# Nanobody substitutions against a bacterial HPt domain

Target, a bacterial HPt domain-containing protein: MTQSGYTVTVAKDLADLIPSFMSNRRKELETLRTALAASDFEELRRLGHRMKGAGSSYGFDLVSTIGKTIEDAAKASDAATIGSNLDTYEDYLAKVEIVYE

Starting nanobody (VHH): QLQLVESGGGLVQAGGSLRLSCTASGRSFAMGWFRQGPGKEREFVASIDYSGSSTYYADSVKGRFTISRDNAKNTLYLQMNSLKSEDTAVYYCAKSDDVIYDSLEYWIEGSTVWGKGTRVTVSS

Computed backbone of the complex, before any changes:
Amino acid sequence: MTQSGYTVTVAKDLADLIPSFMSNRRKELETLRTALAASDFEELRRLGHRMKGAGSSYGFDLVSTIGKTIEDAAKASDAATIGSNLDTYEDYLAKVEIVYE
Amino acid sequence: QLQLVESGGGLVQAGGSLRLSCTASGRSFAMGWFRQGPGKEREFVASIDYSGSSTYYADSVKGRFTISRDNAKNTLYLQMNSLKSEDTAVYYCAKSDDVIYDSLEYWIEGSTVWGKGTRVTVSS
């Protein structure tokens, strides 16, 4: 199963918060792309650090992994690594399916 | 009307304990405590995710303060032990419908709702 889907399990109690959470992730992606276009690596580092909280706390593990990679790449001014990770993030947000338990 | 209501503040002797409570009108992913001392900027104290499995503490309170939440009551707690004069501040409850954060700057940029605060005064 090489890219057919992403599945995240979220507590049923949080279901009514998920649309806002996902909207925030899409706005975050836009902000990241704007910062990258401006070569604003301090902003990219800051946003990458913030993204790390999503995965371990709420089951969005790939977001945490991407956030860590962007944070480290921003410290190294590595625009290419950031760019490829933003592409992965966009694909993830477009494909992720949420299961409530 | 969405709101956060803090309680439990007061005057306490150094070395003493207080427990702060914050009741929210709705659920949130993250909740946290912040404080503002006299003449100082508001600073992060502690935060907790929805399940309680992830918690963060400022270094200045680590080992003395404990954050917890009761999701059935939409209530956030801060147990403050071994209080020092430096802990004198107005304590603010916060909630967010976004990811958990470990500093004030990250909380301001989310959909953060703040309480009006409860005053804690630690006397020597």

The site spans target helices and a neighboring loop. Hydrophobic target residues, including Leu14, Leu17, Phe21 and Tyr58, lie alongside charged ones such as Asp13, Arg25, Arg46 and Arg50.

All structures and binding outcomes here are computed predictions, not measurements. Each trial modifies the parent sequence, meaning the best binder so far. Numbering runs sequentially along each chain and follows no antibody scheme.

## Tyr101→Gln

Q: Binder Tyr101 rests against target Arg50. Gain, loss or no change from Tyr101→Gln?

A: Essentially no predicted change, so the parent sequence stays. Glutamine also lies against Arg50, suggesting that this contact needs no aromatic ring.

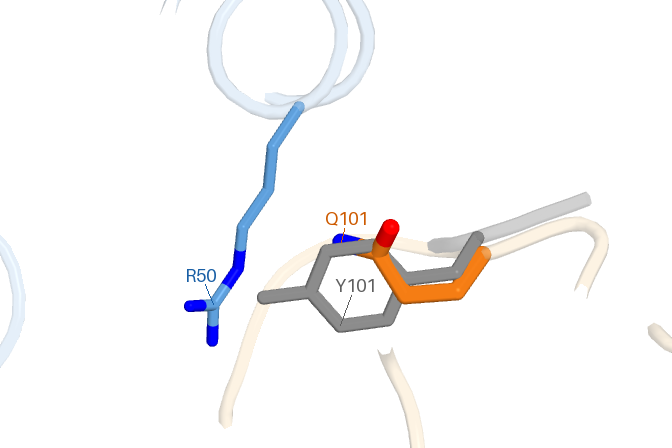
Tyr101→Gln beside target Arg50, with the old side chain gray, the new one orange and the target blue. These views use one predicted model apiece and draw its polar contacts as dashes; the text follows the consensus of the predictions, so the two can differ.

## Asp102→Thr

Q: Binder Asp102 hydrogen-bonds to target His49. What is the effect of Asp102→Thr on binding?

A: Negative, as modelled, and aspartate stays. The variant has no reliable pose; neutral, branched threonine may be a poor stand-in for the carboxylate.

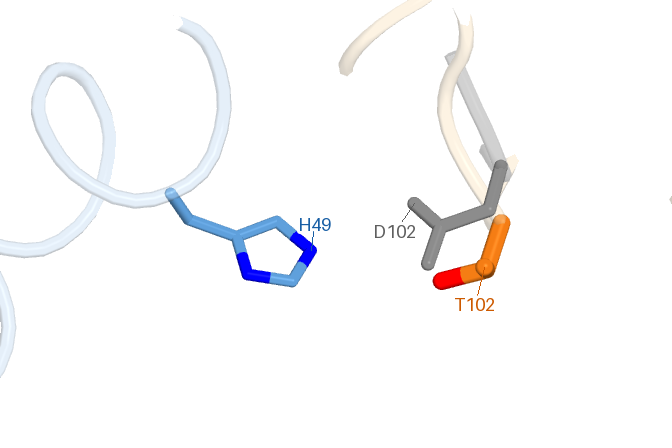
Asp102→Thr beside target His49.

## Ser28→Val/Val99→Phe

Q: Binder Ser28 grazes target Leu17, while Val99 contacts target Phe21, Gly53 and Ala54. True or false: Ser28→Val/Val99→Phe would favor binding?

A: True, by prediction, and both substitutions carry forward. Val28 stays peripheral. Phe99 keeps target Phe21 and Ala54 and reaches Arg25, Gly55, Ser57, Tyr58, Phe60 and Val63. Its ring plausibly fills a largely hydrophobic pocket, though this trial cannot separate the substitutions.

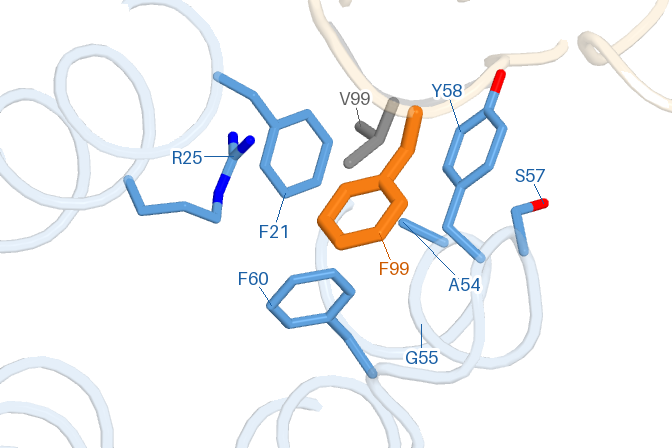
Val99→Phe among target residues including Phe21, Arg25, Tyr58 and Phe60.

## Tyr50→Trp/Asp97→Leu

Q: Binder Tyr50 hydrogen-bonds to target Asp13 and touches Ala11, Leu14 and Tyr58; binder Asp97 hydrogen-bonds to target Ser20 and Asn24. Is binding worse or better with Tyr50→Trp/Asp97→Leu?

A: Far worse in the prediction; neither is kept. No dependable pose emerges. Added bulk and lost polar bonds could both contribute.

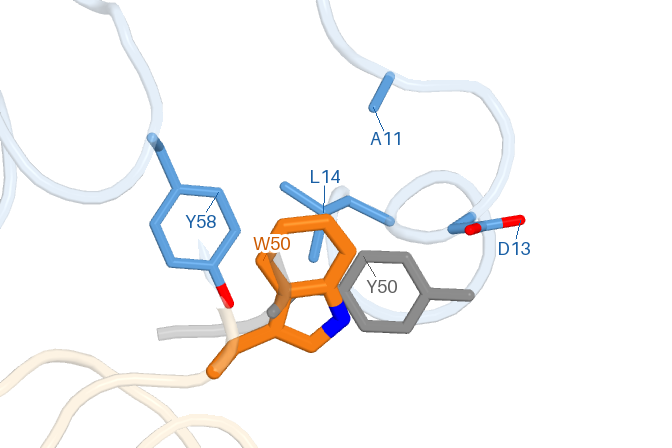
Tyr50→Trp with target Ala11, Asp13, Leu14 and Tyr58.

## Phe29→Pro

Q: Binder Phe29 lies against target Leu14, Leu17, Phe21 and Tyr58, with a backbone hydrogen bond to Tyr58. Would Phe29→Pro strengthen the grip?

A: No, the modelled grip weakens, so phenylalanine stays. The pose shifts, and proline touches only Leu17 and Tyr58. It lacks both the aromatic ring and a backbone NH, which probably costs packing and hydrogen bonding together.

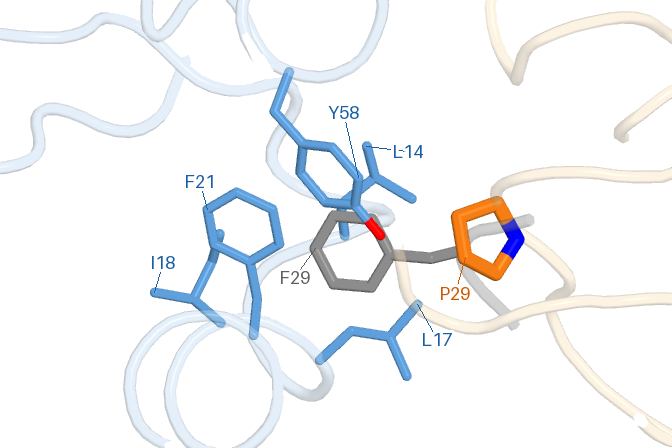
Phe29→Pro with target Leu14, Leu17, Ile18, Phe21 and Tyr58.

## Tyr106→Ser

Q: Binder Tyr106 contacts target His49 and Arg50, with a backbone hydrogen bond to the latter. Gain, loss or no change from Tyr106→Ser?

A: A predicted gain, and serine joins the parent sequence. It keeps both Arg50 interactions but leaves His49, while binder Glu109 nears the like-charged target Glu43. These contacts do not explain the improvement.

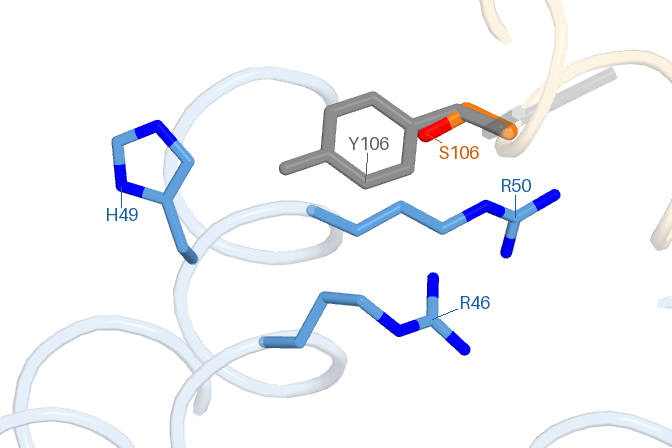
Tyr106→Ser with target Arg46, His49 and Arg50.

## Tyr50→Val/Phe99→Tyr

Q: Binder Tyr50 bonds to target Asp13, and Phe99 occupies the pocket by target Phe21 and Phe60. How does Tyr50→Val/Phe99→Tyr affect binding?

A: The computed effect is strongly negative; both are dropped. Val50 loses target Ala11 and Asp13. Tyr99 leaves the pocket's aromatic residues and hydrogen-bonds to target Arg25 and Glu28, perhaps because its hydroxyl resists burial. Either substitution could be responsible.

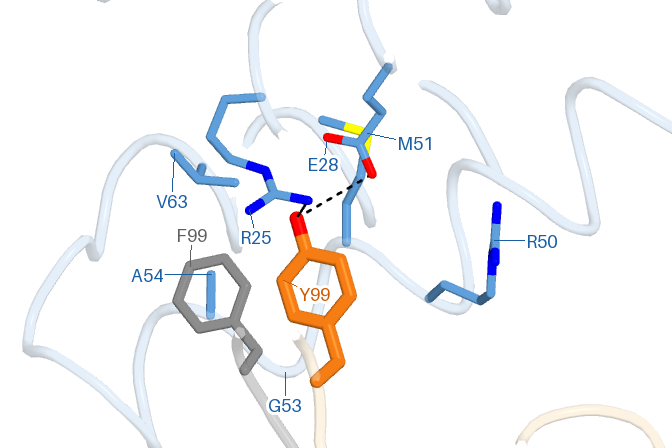
Phe99→Tyr with target residues including Arg25, Glu28, Arg50 and Met51.

## Tyr50→Asn/Ser54→Asn

Q: Binder Tyr50 meets target Ala11, Asp13, Leu14 and Tyr58; binder Ser54 skims target Ser56 and Ser57. True or false: Tyr50→Asn/Ser54→Asn would favor binding?

A: False; it is expected to disfavor binding greatly and is discarded. The pose is uncertain. Asparagine may be too short to replace tyrosine, but position 54 could also matter.

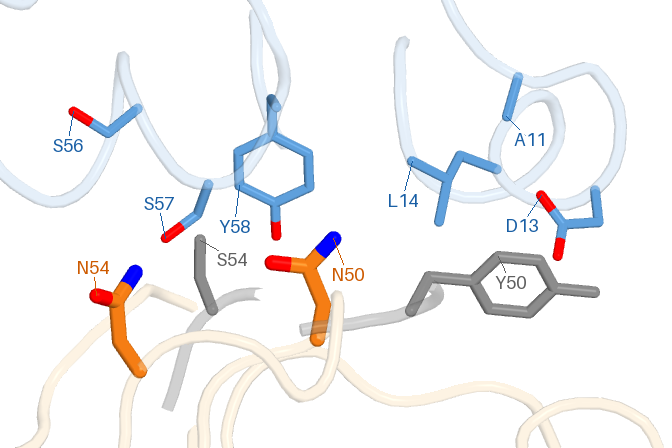
Tyr50→Asn/Ser54→Asn with target residues including Asp13, Leu14, Ser56 and Ser57.

## Tyr50→Trp/Asp97→Gly

Q: Binder Tyr50 and Asp97 hydrogen-bond to target Asp13 and Ser20, respectively. Is binding worse or better with Tyr50→Trp/Asp97→Gly?

A: Predicted binding is far worse, and the parent sequence stands. Trp50 retains only target Leu14 and Tyr58, while Gly97 merely brushes target Phe21 and Asn24. Losing polar anchors at both positions is a likely cause.

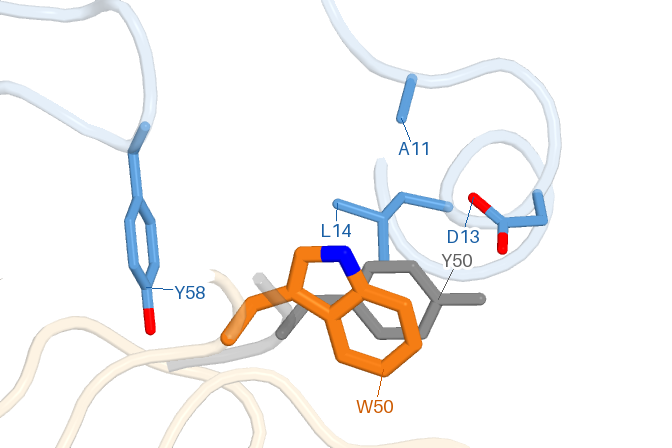
Tyr50→Trp beside target Ala11, Asp13, Leu14 and Tyr58.

## Val28→Ser/Ile100→Pro

Q: Binder Val28 grazes target Leu14 and Leu17, while Ile100 hardly reaches target Ala54 and Ser57. Would Val28→Ser/Ile100→Pro strengthen the grip?

A: Yes, the predicted grip strengthens, and both carry forward. The restored Ser28 remains peripheral. Pro100 settles against target Ser57 and Tyr58, and Tyr58 gains a backbone hydrogen bond with binder Ala30 while losing contact with binder Tyr50. Proline may steady the binding loop, although its contribution is not isolated.

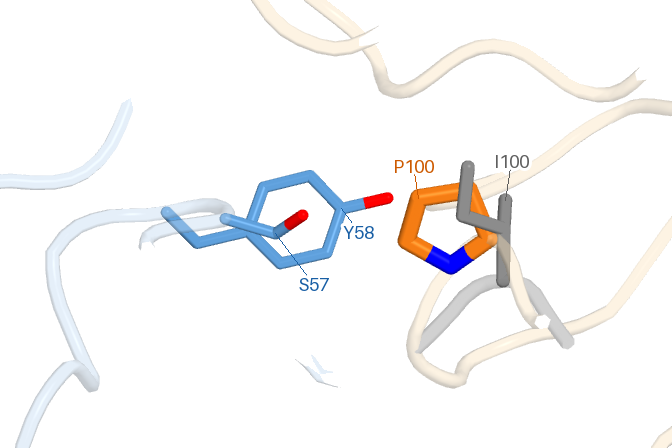
Ile100→Pro with target Ser57 and Tyr58.

## Ser111→Gly

Q: Binder Ser111 makes no consistent target contact. Gain, loss or no change from Ser111→Gly?

A: No appreciable change is predicted, so serine stays. Glycine likewise has no steady partner. Binder Asp98 and Gly110 gain hydrogen bonds to target Asn24 while binder Asp97 loses its bond to target Ser20, possibly an even trade.

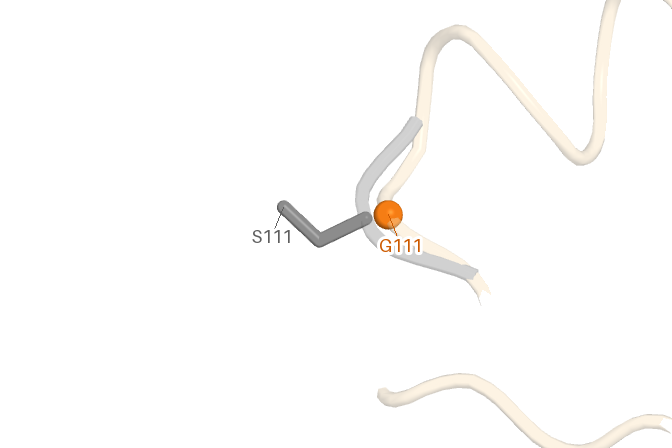
Ser111→Gly, with no target residue close enough to draw.

## Phe29→Ile

Q: Binder Phe29 now covers target Leu14, Leu17, Ile18, Phe21 and Tyr58. What is the effect of Phe29→Ile on binding?

A: Negative in the model; phenylalanine remains. Isoleucine keeps the backbone bond but misses Ile18, and binder Ala30 and Pro100 lose their interactions with target Tyr58. Hydrophobicity alone seems insufficient without the ring's reach.

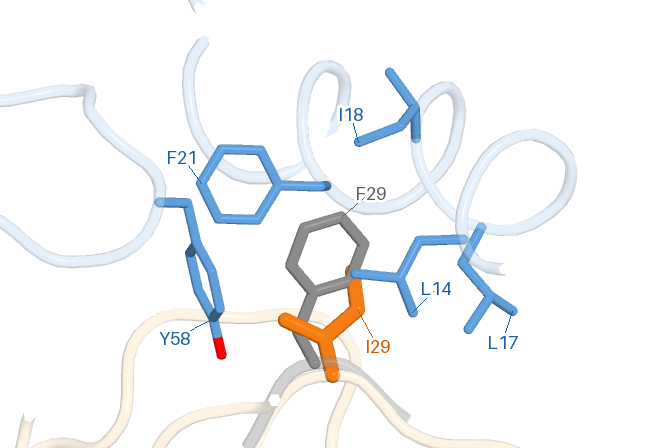
Phe29→Ile with target Leu14, Leu17, Ile18, Phe21 and Tyr58.

## Tyr50→Trp/Phe99→Val

Q: Binder Tyr50 contacts target Ala11, Asp13 and Leu14, while binder Phe99 fills the pocket. True or false: Tyr50→Trp/Phe99→Val would favor binding?

A: False; computed binding falls sharply, and neither is retained. With no trustworthy pose, crowding at position 50 and an underfilled pocket remain only possible explanations.

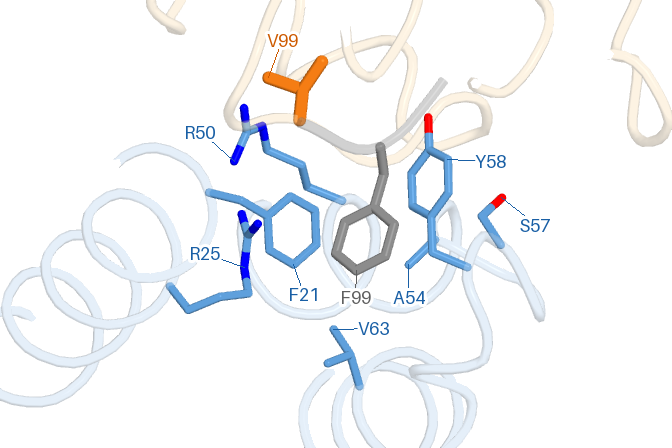
Phe99→Val, overlaid on the parent's pose, with target residues including Phe21, Tyr58 and Val63.

## Ser103→Asp

Q: Binder Ser103 has no lasting contact with the target. Is binding worse or better with Ser103→Asp?

A: Better, by prediction, and aspartate enters the parent sequence. It makes no steady contact either, and binder Tyr101 loses a hydrogen bond to target Arg25, so contacts leave the gain unexplained. Longer-range attraction to the target's arginines is one possibility.

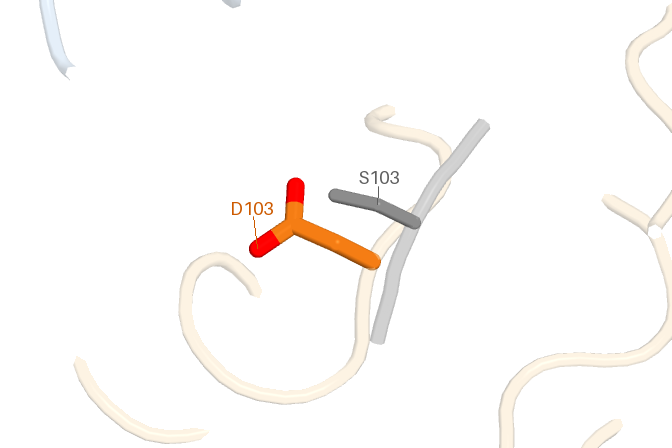
Ser103→Asp, with no target residue near enough to show.

## Phe29→Val/Pro100→Asn

Q: Binder Phe29 spans the patch around target Leu17, and Pro100 rests on target Ser57 and Tyr58. Would Phe29→Val/Pro100→Asn strengthen the grip?

A: No, the expected grip is much weaker, and the pair is dropped. Val29 touches only target Tyr58, while Asn100 trades proline's packing for a backbone hydrogen bond to target Ser57. Both may bury too little nonpolar surface.

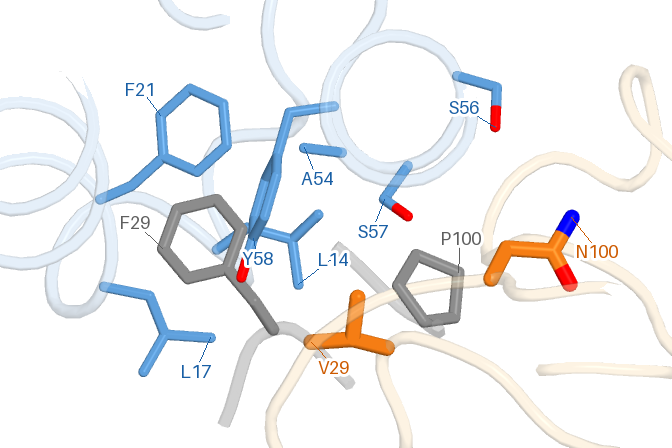
Phe29→Val/Pro100→Asn with target residues including Leu17, Phe21, Ser57 and Tyr58.

## Phe99→Val

Q: Binder Phe99 contacts target Phe21, Tyr58, Phe60, Val63 and their neighbors. Gain, loss or no change from Phe99→Val alone?

A: A large predicted loss, so phenylalanine stays. Valine reaches only target Phe21, Gly53 and Ala54, and binder Ala30 and Tyr50 lose hydrogen bonds. This trial isolates position 99 and suggests that filling the pocket also seats the surrounding interface.

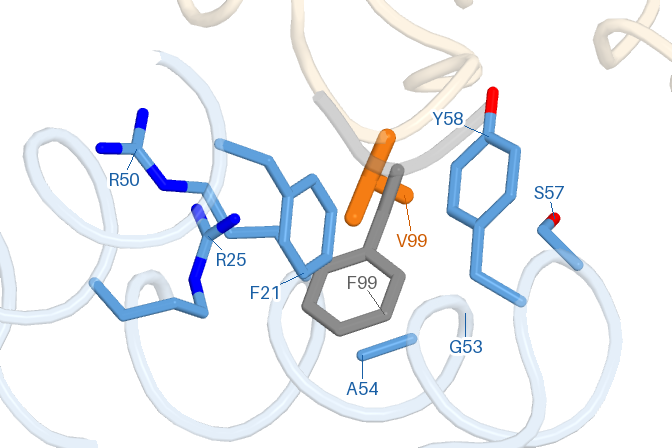
Phe99→Val with target residues including Phe21, Gly53, Ala54 and Tyr58.

## Asp98→Gln

Q: Binder Asp98 forms a salt bridge with target Arg25 and a backbone hydrogen bond with target Tyr58. What is the effect of Asp98→Gln on binding?

A: Strongly negative, as modelled; aspartate is retained. Glutamine loses both interactions and only skims the target. Charge pairing probably matters here, and a regained hydrogen bond from binder Tyr101 to target Arg25 does not compensate.

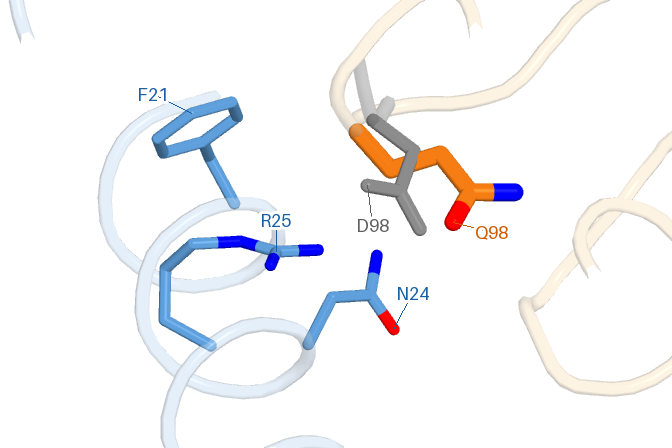
Asp98→Gln with target Phe21, Asn24 and Arg25.

## Asp49→Gly/Asp97→Gly

Q: Binder Asp49 touches target Tyr58; binder Asp97 touches target Leu17 and bonds to Ser20 and Asn24. True or false: Asp49→Gly/Asp97→Gly would favor binding?

A: False; it greatly disfavors predicted binding and is not kept. Both glycines make only faint contact, and binder Phe29 and Ala30 lose their backbone bonds to target Tyr58. Missing side chains and added flexibility may both loosen the interface.

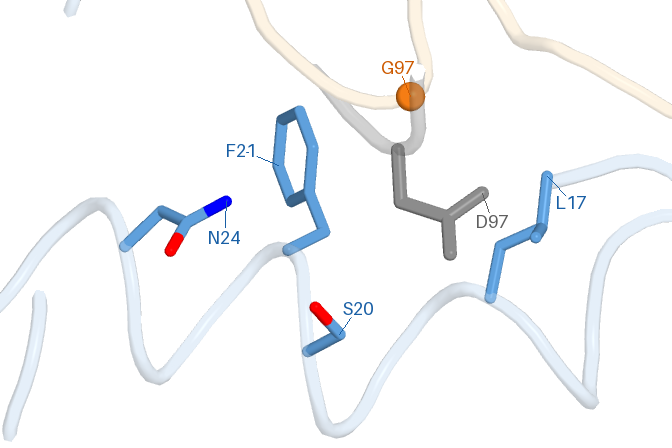
Asp97→Gly with target Leu17, Ser20, Phe21 and Asn24.

## Val99→Phe/Ile100→Pro/Ser103→Asp/Tyr106→Ser

The best design carries these four substitutions and is predicted to bind far better than the starting nanobody, with a confidently modelled interface.

Final sequence: QLQLVESGGGLVQAGGSLRLSCTASGRSFAMGWFRQGPGKEREFVASIDYSGSSTYYADSVKGRFTISRDNAKNTLYLQMNSLKSEDTAVYYCAKSDDFPYDDLESWIEGSTVWGKGTRVTVSS

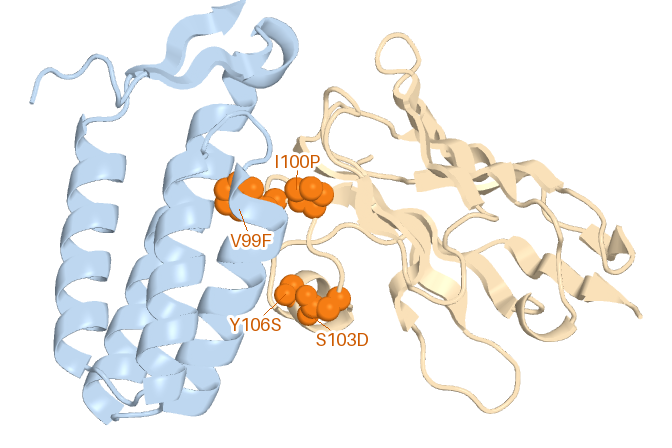
The final complex, with the target pale blue, the binder pale orange and side chains that differ from the start as orange spheres.

The predictions favor two phenylalanine anchors on the binder. Phe29 covers target Leu14, Leu17, Ile18, Phe21 and Tyr58, while Phe99 fills the pocket lined by target Phe21, Tyr58, Phe60 and Val63. Next to it, binder Pro100 fits against target Ser57 and Tyr58.

Around this core, they favor matched polar groups, most clearly an acidic binder residue 98 facing target Arg25. Binder Tyr50 and Asp97 appear to suit target Asp13 and Ser20, respectively, although neither is substituted alone. Binder Glu109 pairs with target Arg46 and Arg50 but is untested. Elsewhere on the binder, the predictions prefer aspartate at 102 and 103 and a small serine at 106, and they tolerate glutamine at 101 and glycine at 111.

They argue against smaller aliphatic residues at binder positions 29 and 99, removing the charge at 98, and the paired substitutions that replace Tyr50 or Asp97.